Q: What are we starting from?

The target, ribosome hibernation promoting factor from Opitutus, or possibly one domain of it: MNTNPDDLASKLILQGVHVELTPAMQDVIRDKFGVLLRHNEWIIRLNIRLNKDQARGRQNHFTATGHIEIGGPDLVAHVESDDAYSALDGLVDKLDKLLRDRHERRKDKRNHPEDIEIDAPLPKIPGR

The starting design, a 79-residue minibinder: SEREIVRRLLALFEKLGKKGKELASRLRWFLAAAKKGHAREGFEEMISALERLKREGYDKELIEEAERLVEELFEELQQ

This is the structural model for those sequences.
């Protein structure tokens, strides 16, 4: 299925916290994470946040957080690094893995329904 | 060529351990930024990172060779 570029842009939310995302970074982020959107049309929204944390001493510390709104439970990942680009690259890899794992479960469920026990709602543990 | 310069840069970065892996990531982002028309910004960020490592006491000759290769790469990407 073809995905309209404007549709992809509307699904991606990008935020810098205590760090300014330059035009170059934003363009590359949209390109890298856009691959995830093209390959997973069921994604409703992809939120990418890069936070520059207070680091002890001279080192910078960054946390890149990804939140995918998709059919079923949301997918969330974060990567910490002393380098913003390394954090973002790690995040792309983690989100890609989460999406691939979700896809394999859906494919396996379609082919082998009786093997999908973890997809069924778990009984609620009675409160006390 | 661009590929040859990148290979040489990655070989130099391997000698820098953890910081080399970070530089390899920055190099990949530099190349991606250049494809989007941001080669100068990517170049400046690469040089800034290398200069910081030099100030932190990393091998000066290795860093300066990497800077020369980044300059050559930038010139290739402007074409």
């Amino acid at each position: 299925m073809n995905t309209n570029p404007d549709d992809l842009a509307s699904k991606l939310i990008l935020q810098g916290v205590h760090v300014e995302l330059t035009p170059a970074m934003q363009d590359v982020i949209r390109d890298k994470f856009g691959v995830l959107l093209r390959h997973n049309e069921w994604i409703i929204r992809l939120n990418i946040r890069l936070n520059k944390d207070q680091a002890r001493g001279r080192q910078n510390h960054f946390t890149a957080t990804g939140h995918i709104e998709i059919g079923g439970p949301d997918l969330v990942a974060h990567v910490e690094s002393d380098d913003a680009y390394s954090a973002l690259d790690g995040l792309v890899d983690k989100l890609d893995k989460l999406l691939r794992d979700r896809h394999e479960r859906r494919k396996d469920k379609r082919n082998h329904p009786e093997d999908i026990e973890i997809d069924a709602p778990l009984p609620k543990i009675p409160g006390r | 060529s661009e590929r040859e310069i990148v290979r040489r840069l990655l070989a130099l970065f391997e000698k820098l351990g953890k910081k080399g892996k970070e530089l390899a990531s920055r190099l990949r982002w530099f190349l991606a930024a250049a494809k989007k028309g941001h080669a100068r910004e990517g170049f400046e960020e690469m040089i800034s990172a290398l200069e910081r490592l030099k100030r932190e006491g990393y091998d000066k000759e290795l860093i300066e060779e990497a800077e020369r290769l980044v300059e050559e790469l930038f010139e290739e990407l402007q074409q």

A: The binder's second helix provides most of the interface. Its W29 lies against target V28, I29, K32, Y85, L88 and D89, while its K18, R26, R28 and K36 form salt bridges with target aspartates. The following loop and third helix reach the target around A24 and Y85. All structures and binding effects here are computed estimates that only experiments could confirm.

Q: What does E45W do, in the binder's third helix?

A: It is expected to enhance affinity greatly. The glutamate only hydrogen-bonds to target Y85. Tryptophan also bonds there and packs against target A24, M25 and Y85, so the gain probably comes from covering this nonpolar patch. This candidate becomes the reference, the best design so far, on which further swaps are made.

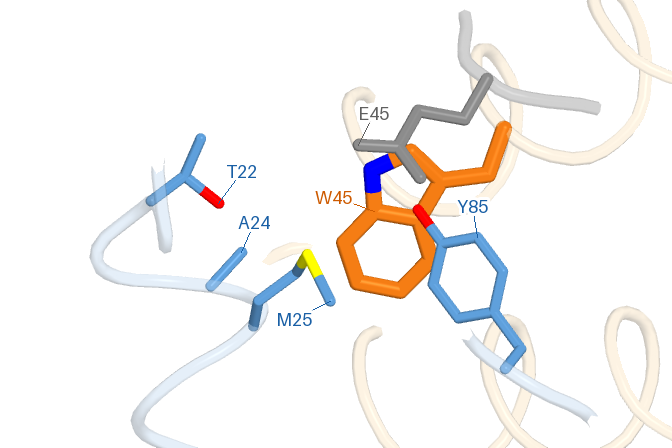
E45W near target T22, A24, M25 and Y85, with the old side chain gray, the new one orange and target residues blue. Here and below, any dashes link polar atoms that lie close in one sampled model; the text goes by what most predictions agree on, which may be fewer bonds.

Q: And S25Y, in the second helix?

A: Predicted affinity is much lower. Tyrosine rests against target S86 and D89 but loses serine's hydrogen bond to D89, and binder W45 loses its bond to target Y85. The added bulk apparently cannot replace those polar contacts.

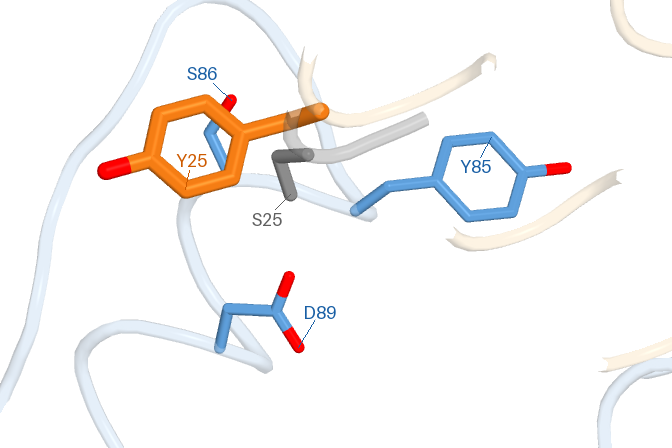
S25Y beside target Y85, S86 and D89.

Q: What about S25M together with R52K, in the third helix?

A: That candidate is a poorer predicted binder. Methionine touches target D89 without hydrogen-bonding to it, and lysine gives up arginine's faint contact with target N60. The missing bond is a plausible cause, though the two swaps are not separated.

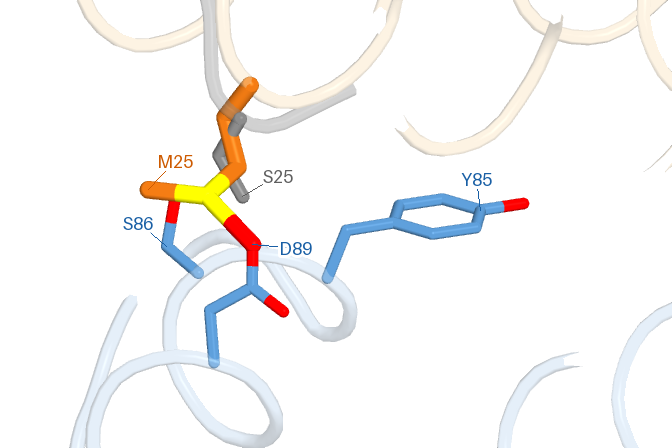
S25M beside target Y85, S86 and D89.

Q: How does A33V fare, in the second helix?

A: It is expected to reduce affinity. Alanine only grazes target V28, whereas valine packs against both A24 and V28. However, binder H38 loses its hold on target D27, and binder E41 its packing on target A24. The branched side chain may crowd its neighbours out of position.

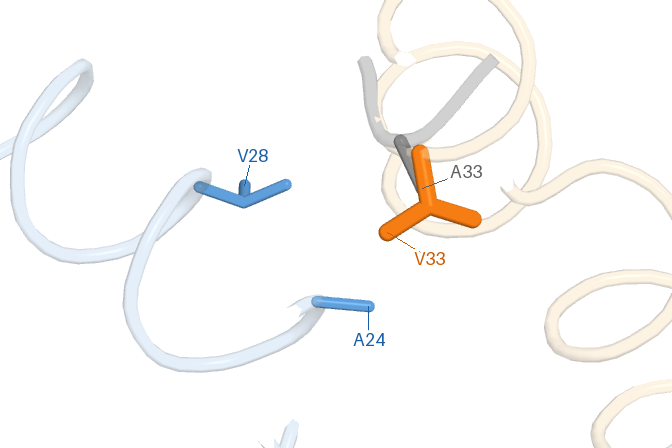
A33V facing target A24 and V28.

Q: What happens with W29A, in the same helix?

A: Predicted affinity is far lower, and the binder can no longer be placed reliably on the target. Tryptophan spans a largely nonpolar surface and hydrogen-bonds to target D89. A methyl group can do neither, which suggests that W29 anchors the interface.

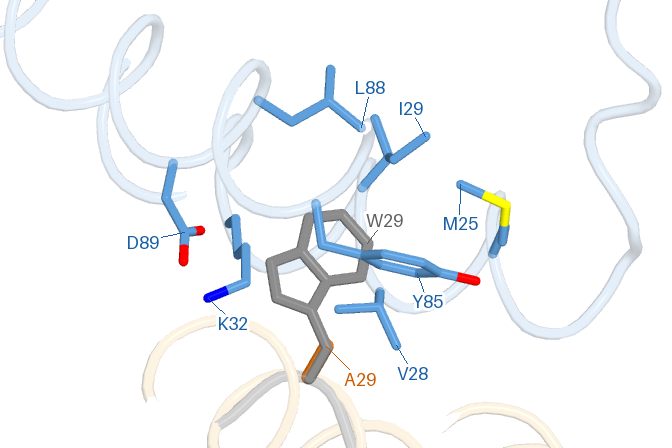
W29A laid onto the reference pose, with target residues including V28, Y85, L88 and D89.

Q: And K19T in the second helix, paired with E41R in the third?

A: The pair makes a much poorer predicted binder. Threonine drops lysine's marginal contact with target D82. Arginine still touches target A24 but loses glutamate's hydrogen bond and packing with target T22. That looks like the larger loss, although either swap could contribute.

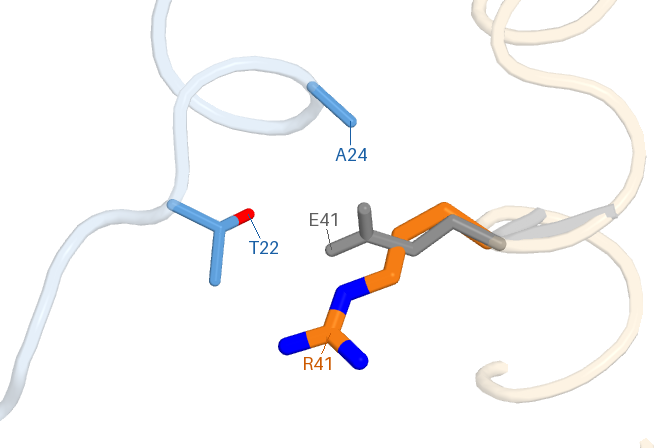
E41R near target T22 and A24.

Q: What do K18H and S25H do together, both in the second helix?

A: They are expected to enhance affinity, and both join W45 in the reference. Binder H25 keeps the hydrogen bond to target D89 and adds packing on S86 and D89. Binder position 18 only brushes target D82, before and after. Elsewhere, binder R28 loses its salt bridge to target D89, and binder E22 now lies near the like charge of target D83. Combining a bond with packing may explain the gain, but neither swap is isolated.

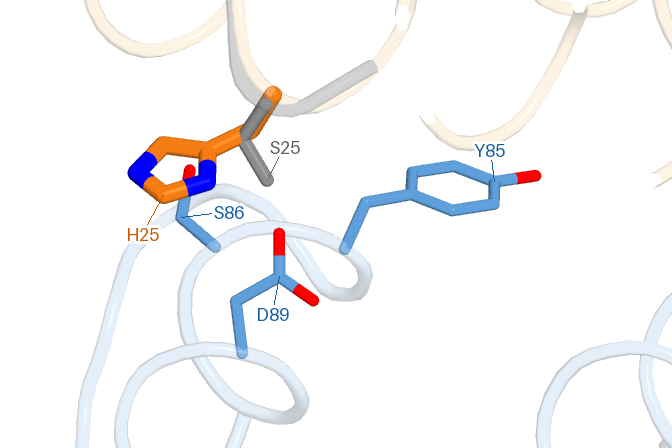
S25H beside target Y85, S86 and D89.

Q: How about W45F?

A: Predicted affinity is much lower. Phenylalanine still meets target Y85 but no longer packs on A24 or M25. A single ring seems too small to span the patch.

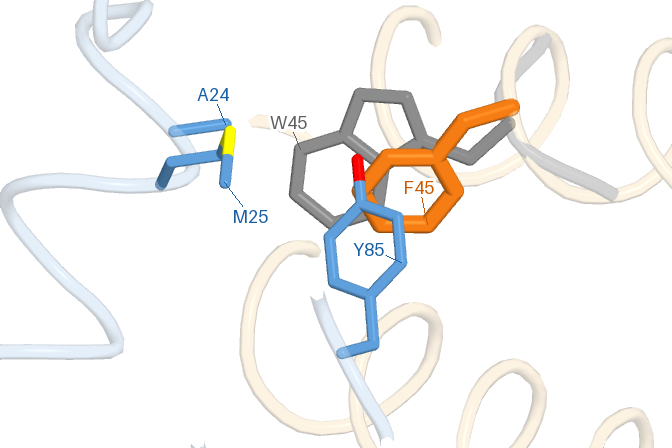
W45F facing target A24, M25 and Y85.

Q: And W29S with W45Y?

A: This is a far poorer predicted binder, with no dependable placement from which to read new contacts. Both tryptophans give way to smaller side chains, so the result fits the earlier losses at each position, without showing how much each swap costs.

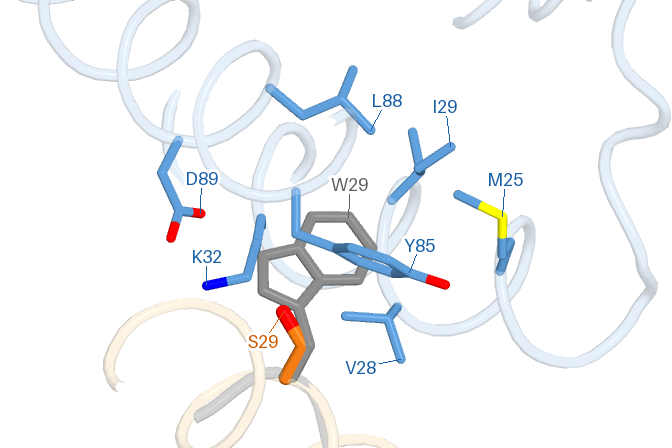
W29S laid onto the reference pose, with target residues including V28, Y85, L88 and D89.

Q: What does R26A do, in the second helix?

A: It is expected to reduce affinity sharply. Alanine still touches target Y85, as binder H25 now does too, but the salt bridge to target D83 disappears. That charge pair is probably arginine's main contribution.

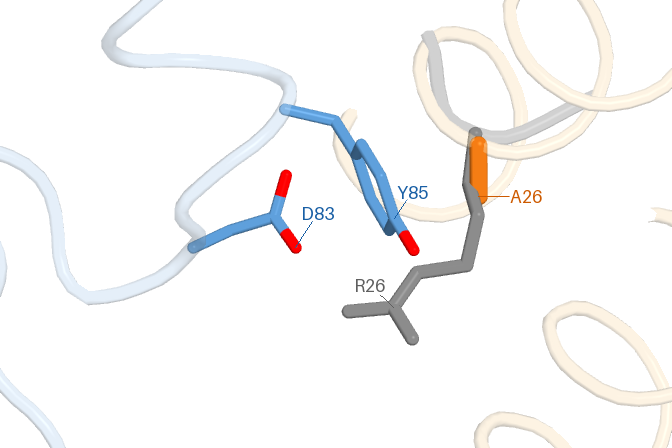
R26A near target D83 and Y85.

Q: And H38A, in the binder's loop?

A: Here predicted affinity is far lower. Histidine packs against target A24 and D27 and hydrogen-bonds to D27, while alanine scarcely reaches A24. The ring appears to secure this edge of the interface.

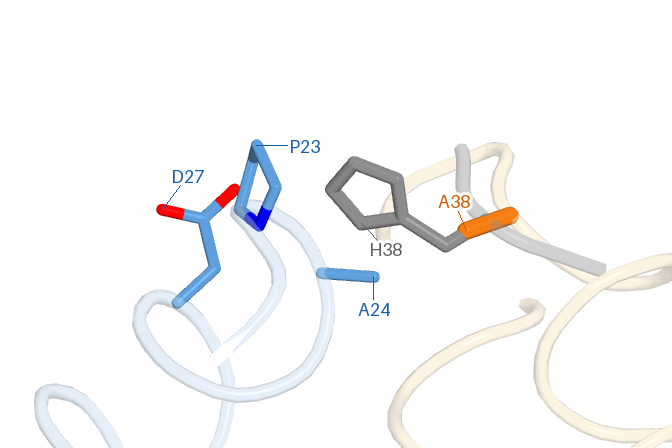
H38A near target P23, A24 and D27.

Q: What comes of E22N, in the second helix?

A: It gives a better predicted binder, which becomes the reference. Glutamate holds a negative charge close to target D82 and D83. Neutral asparagine keeps the packing on D83 and hydrogen-bonds to target D82 and S86, while binder H18 also gains a bond to D82. Relief of repulsion and the new bonds probably both help.

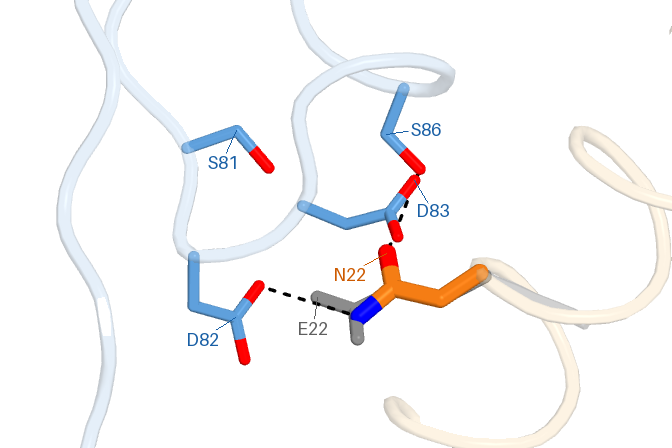
E22N among target S81, D82, D83 and S86.

Q: How does H25F compare?

A: Its predicted affinity is much lower. Phenylalanine preserves the packing on target S86 and D89 but cannot hydrogen-bond to D89, and binder N22 loses its bond to S86. Binder R28 regains its salt bridge to D89, evidently without compensating. As with tyrosine and methionine, packing alone seems insufficient here.

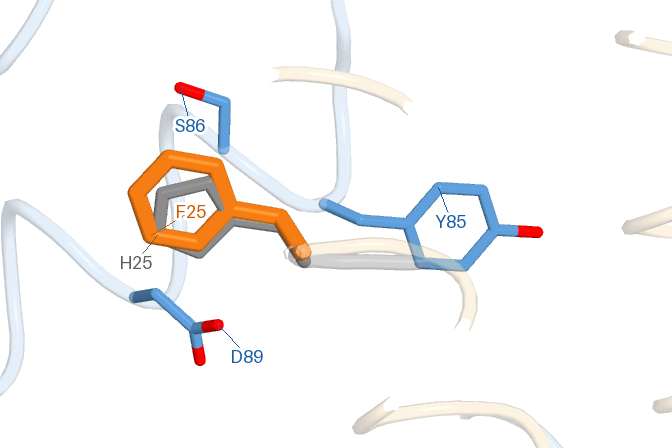
H25F beside target Y85, S86 and D89.

Q: What about N22H?

A: Predicted affinity is about the same, so the reference keeps N22. Histidine also bonds to target D82 and S86, and its extra packing on D82 brings no clear benefit. Either polar side chain seems to suit this acidic spot.

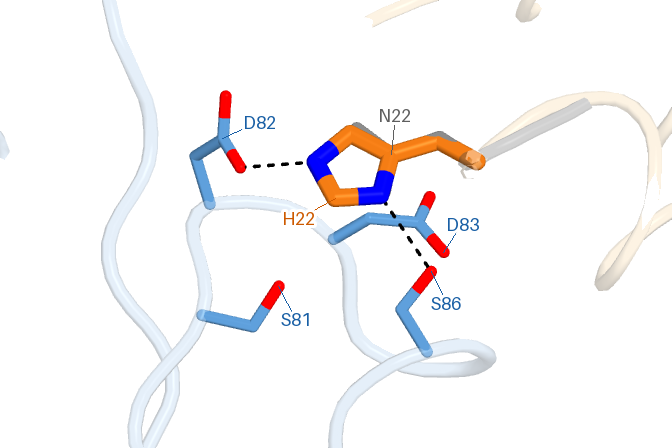
N22H among target S81, D82, D83 and S86.

Q: And its neighbour, K21T?

A: It is expected to leave affinity essentially unchanged, and is not carried forward. Lysine only skims target S86 and threonine makes no lasting contact, so there is probably little to lose.

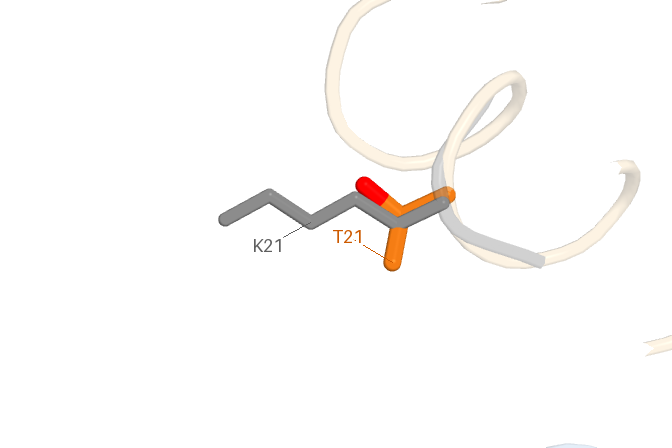
K21T, with no target residue close enough to be drawn.

Q: What does R52A do?

A: It yields a comparable predicted binder, and the reference stays. Arginine's hydrogen bond to the backbone of target R58 vanishes, with nothing in its place. This contact with a target loop apparently adds little.

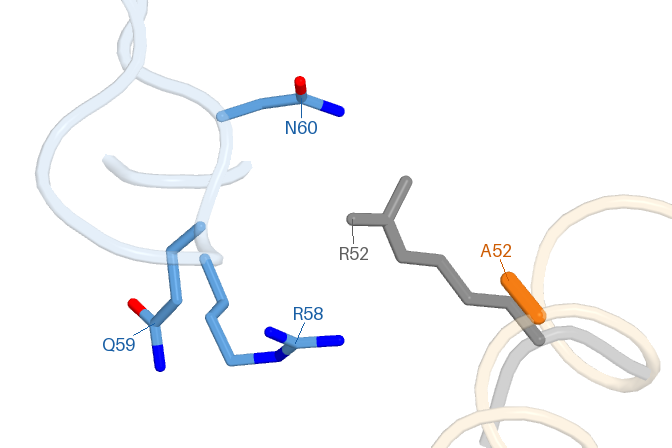
R52A near target R58, Q59 and N60.

Q: And R52A combined with R28E, in the second helix?

A: Predicted affinity hardly moves, and neither swap is kept. Binder A52 again lacks the bond to target R58. Binder R28 is only just in contact with target D89, whereas glutamate forms a salt bridge with target K32 but sits near D89's negative charge. Since R52A alone changes little, that attraction and repulsion may roughly cancel.

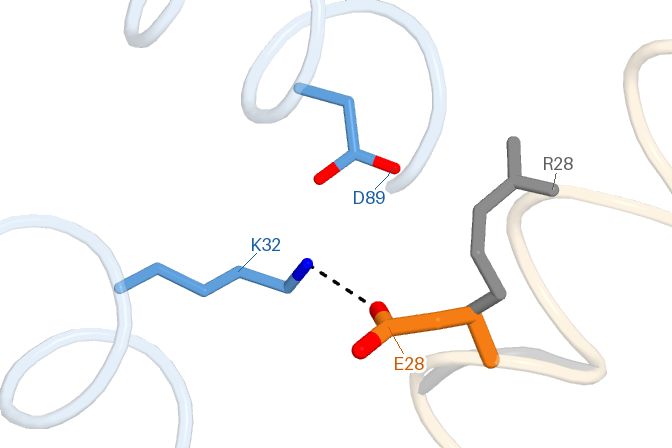
R28E near target K32 and D89.

Q: Which design comes out best overall?

A: The one carrying K18H, E22N, S25H and E45W: SEREIVRRLLALFEKLGHKGKNLAHRLRWFLAAAKKGHAREGFEWMISALERLKREGYDKELIEEAERLVEELFEELQQ

It is a far better predicted binder than the starting design, and its interface is modelled with confidence.

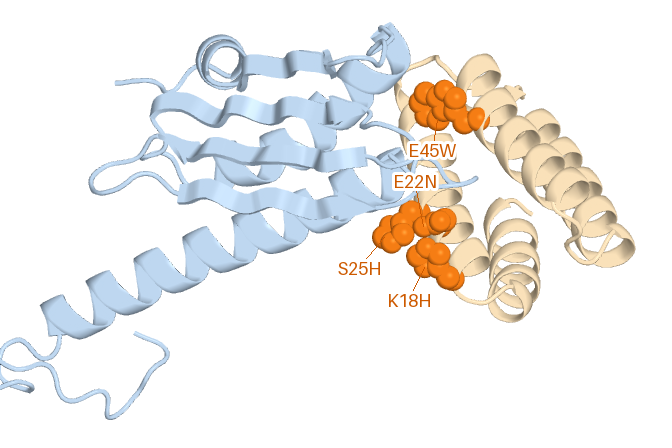
The final complex, with the target pale blue, the binder pale orange and the side chains that differ from the start as orange spheres.

Q: So what does this target want from a binder?

A: The predictions favor tryptophan at binder positions 29 and 45, one covering the surface around target V28 and L88, the other spanning target A24, M25 and Y85. Around them, they favor partners for the target's aspartates: binder R26 for D83, binder H38 for D27, asparagine or histidine at position 22 for D82, and at position 25 a side chain that hydrogen-bonds to D89, as histidine does. Binder E41 may be worth keeping for its bond to target T22, while binder positions 21, 28 and 52 tolerate the swaps tried.

They disfavor shrinking either tryptophan, trimming R26 or H38 to alanine, enlarging A33 to valine, placing a negative charge at position 22, and filling position 25 with bulk that makes no hydrogen bond to the target.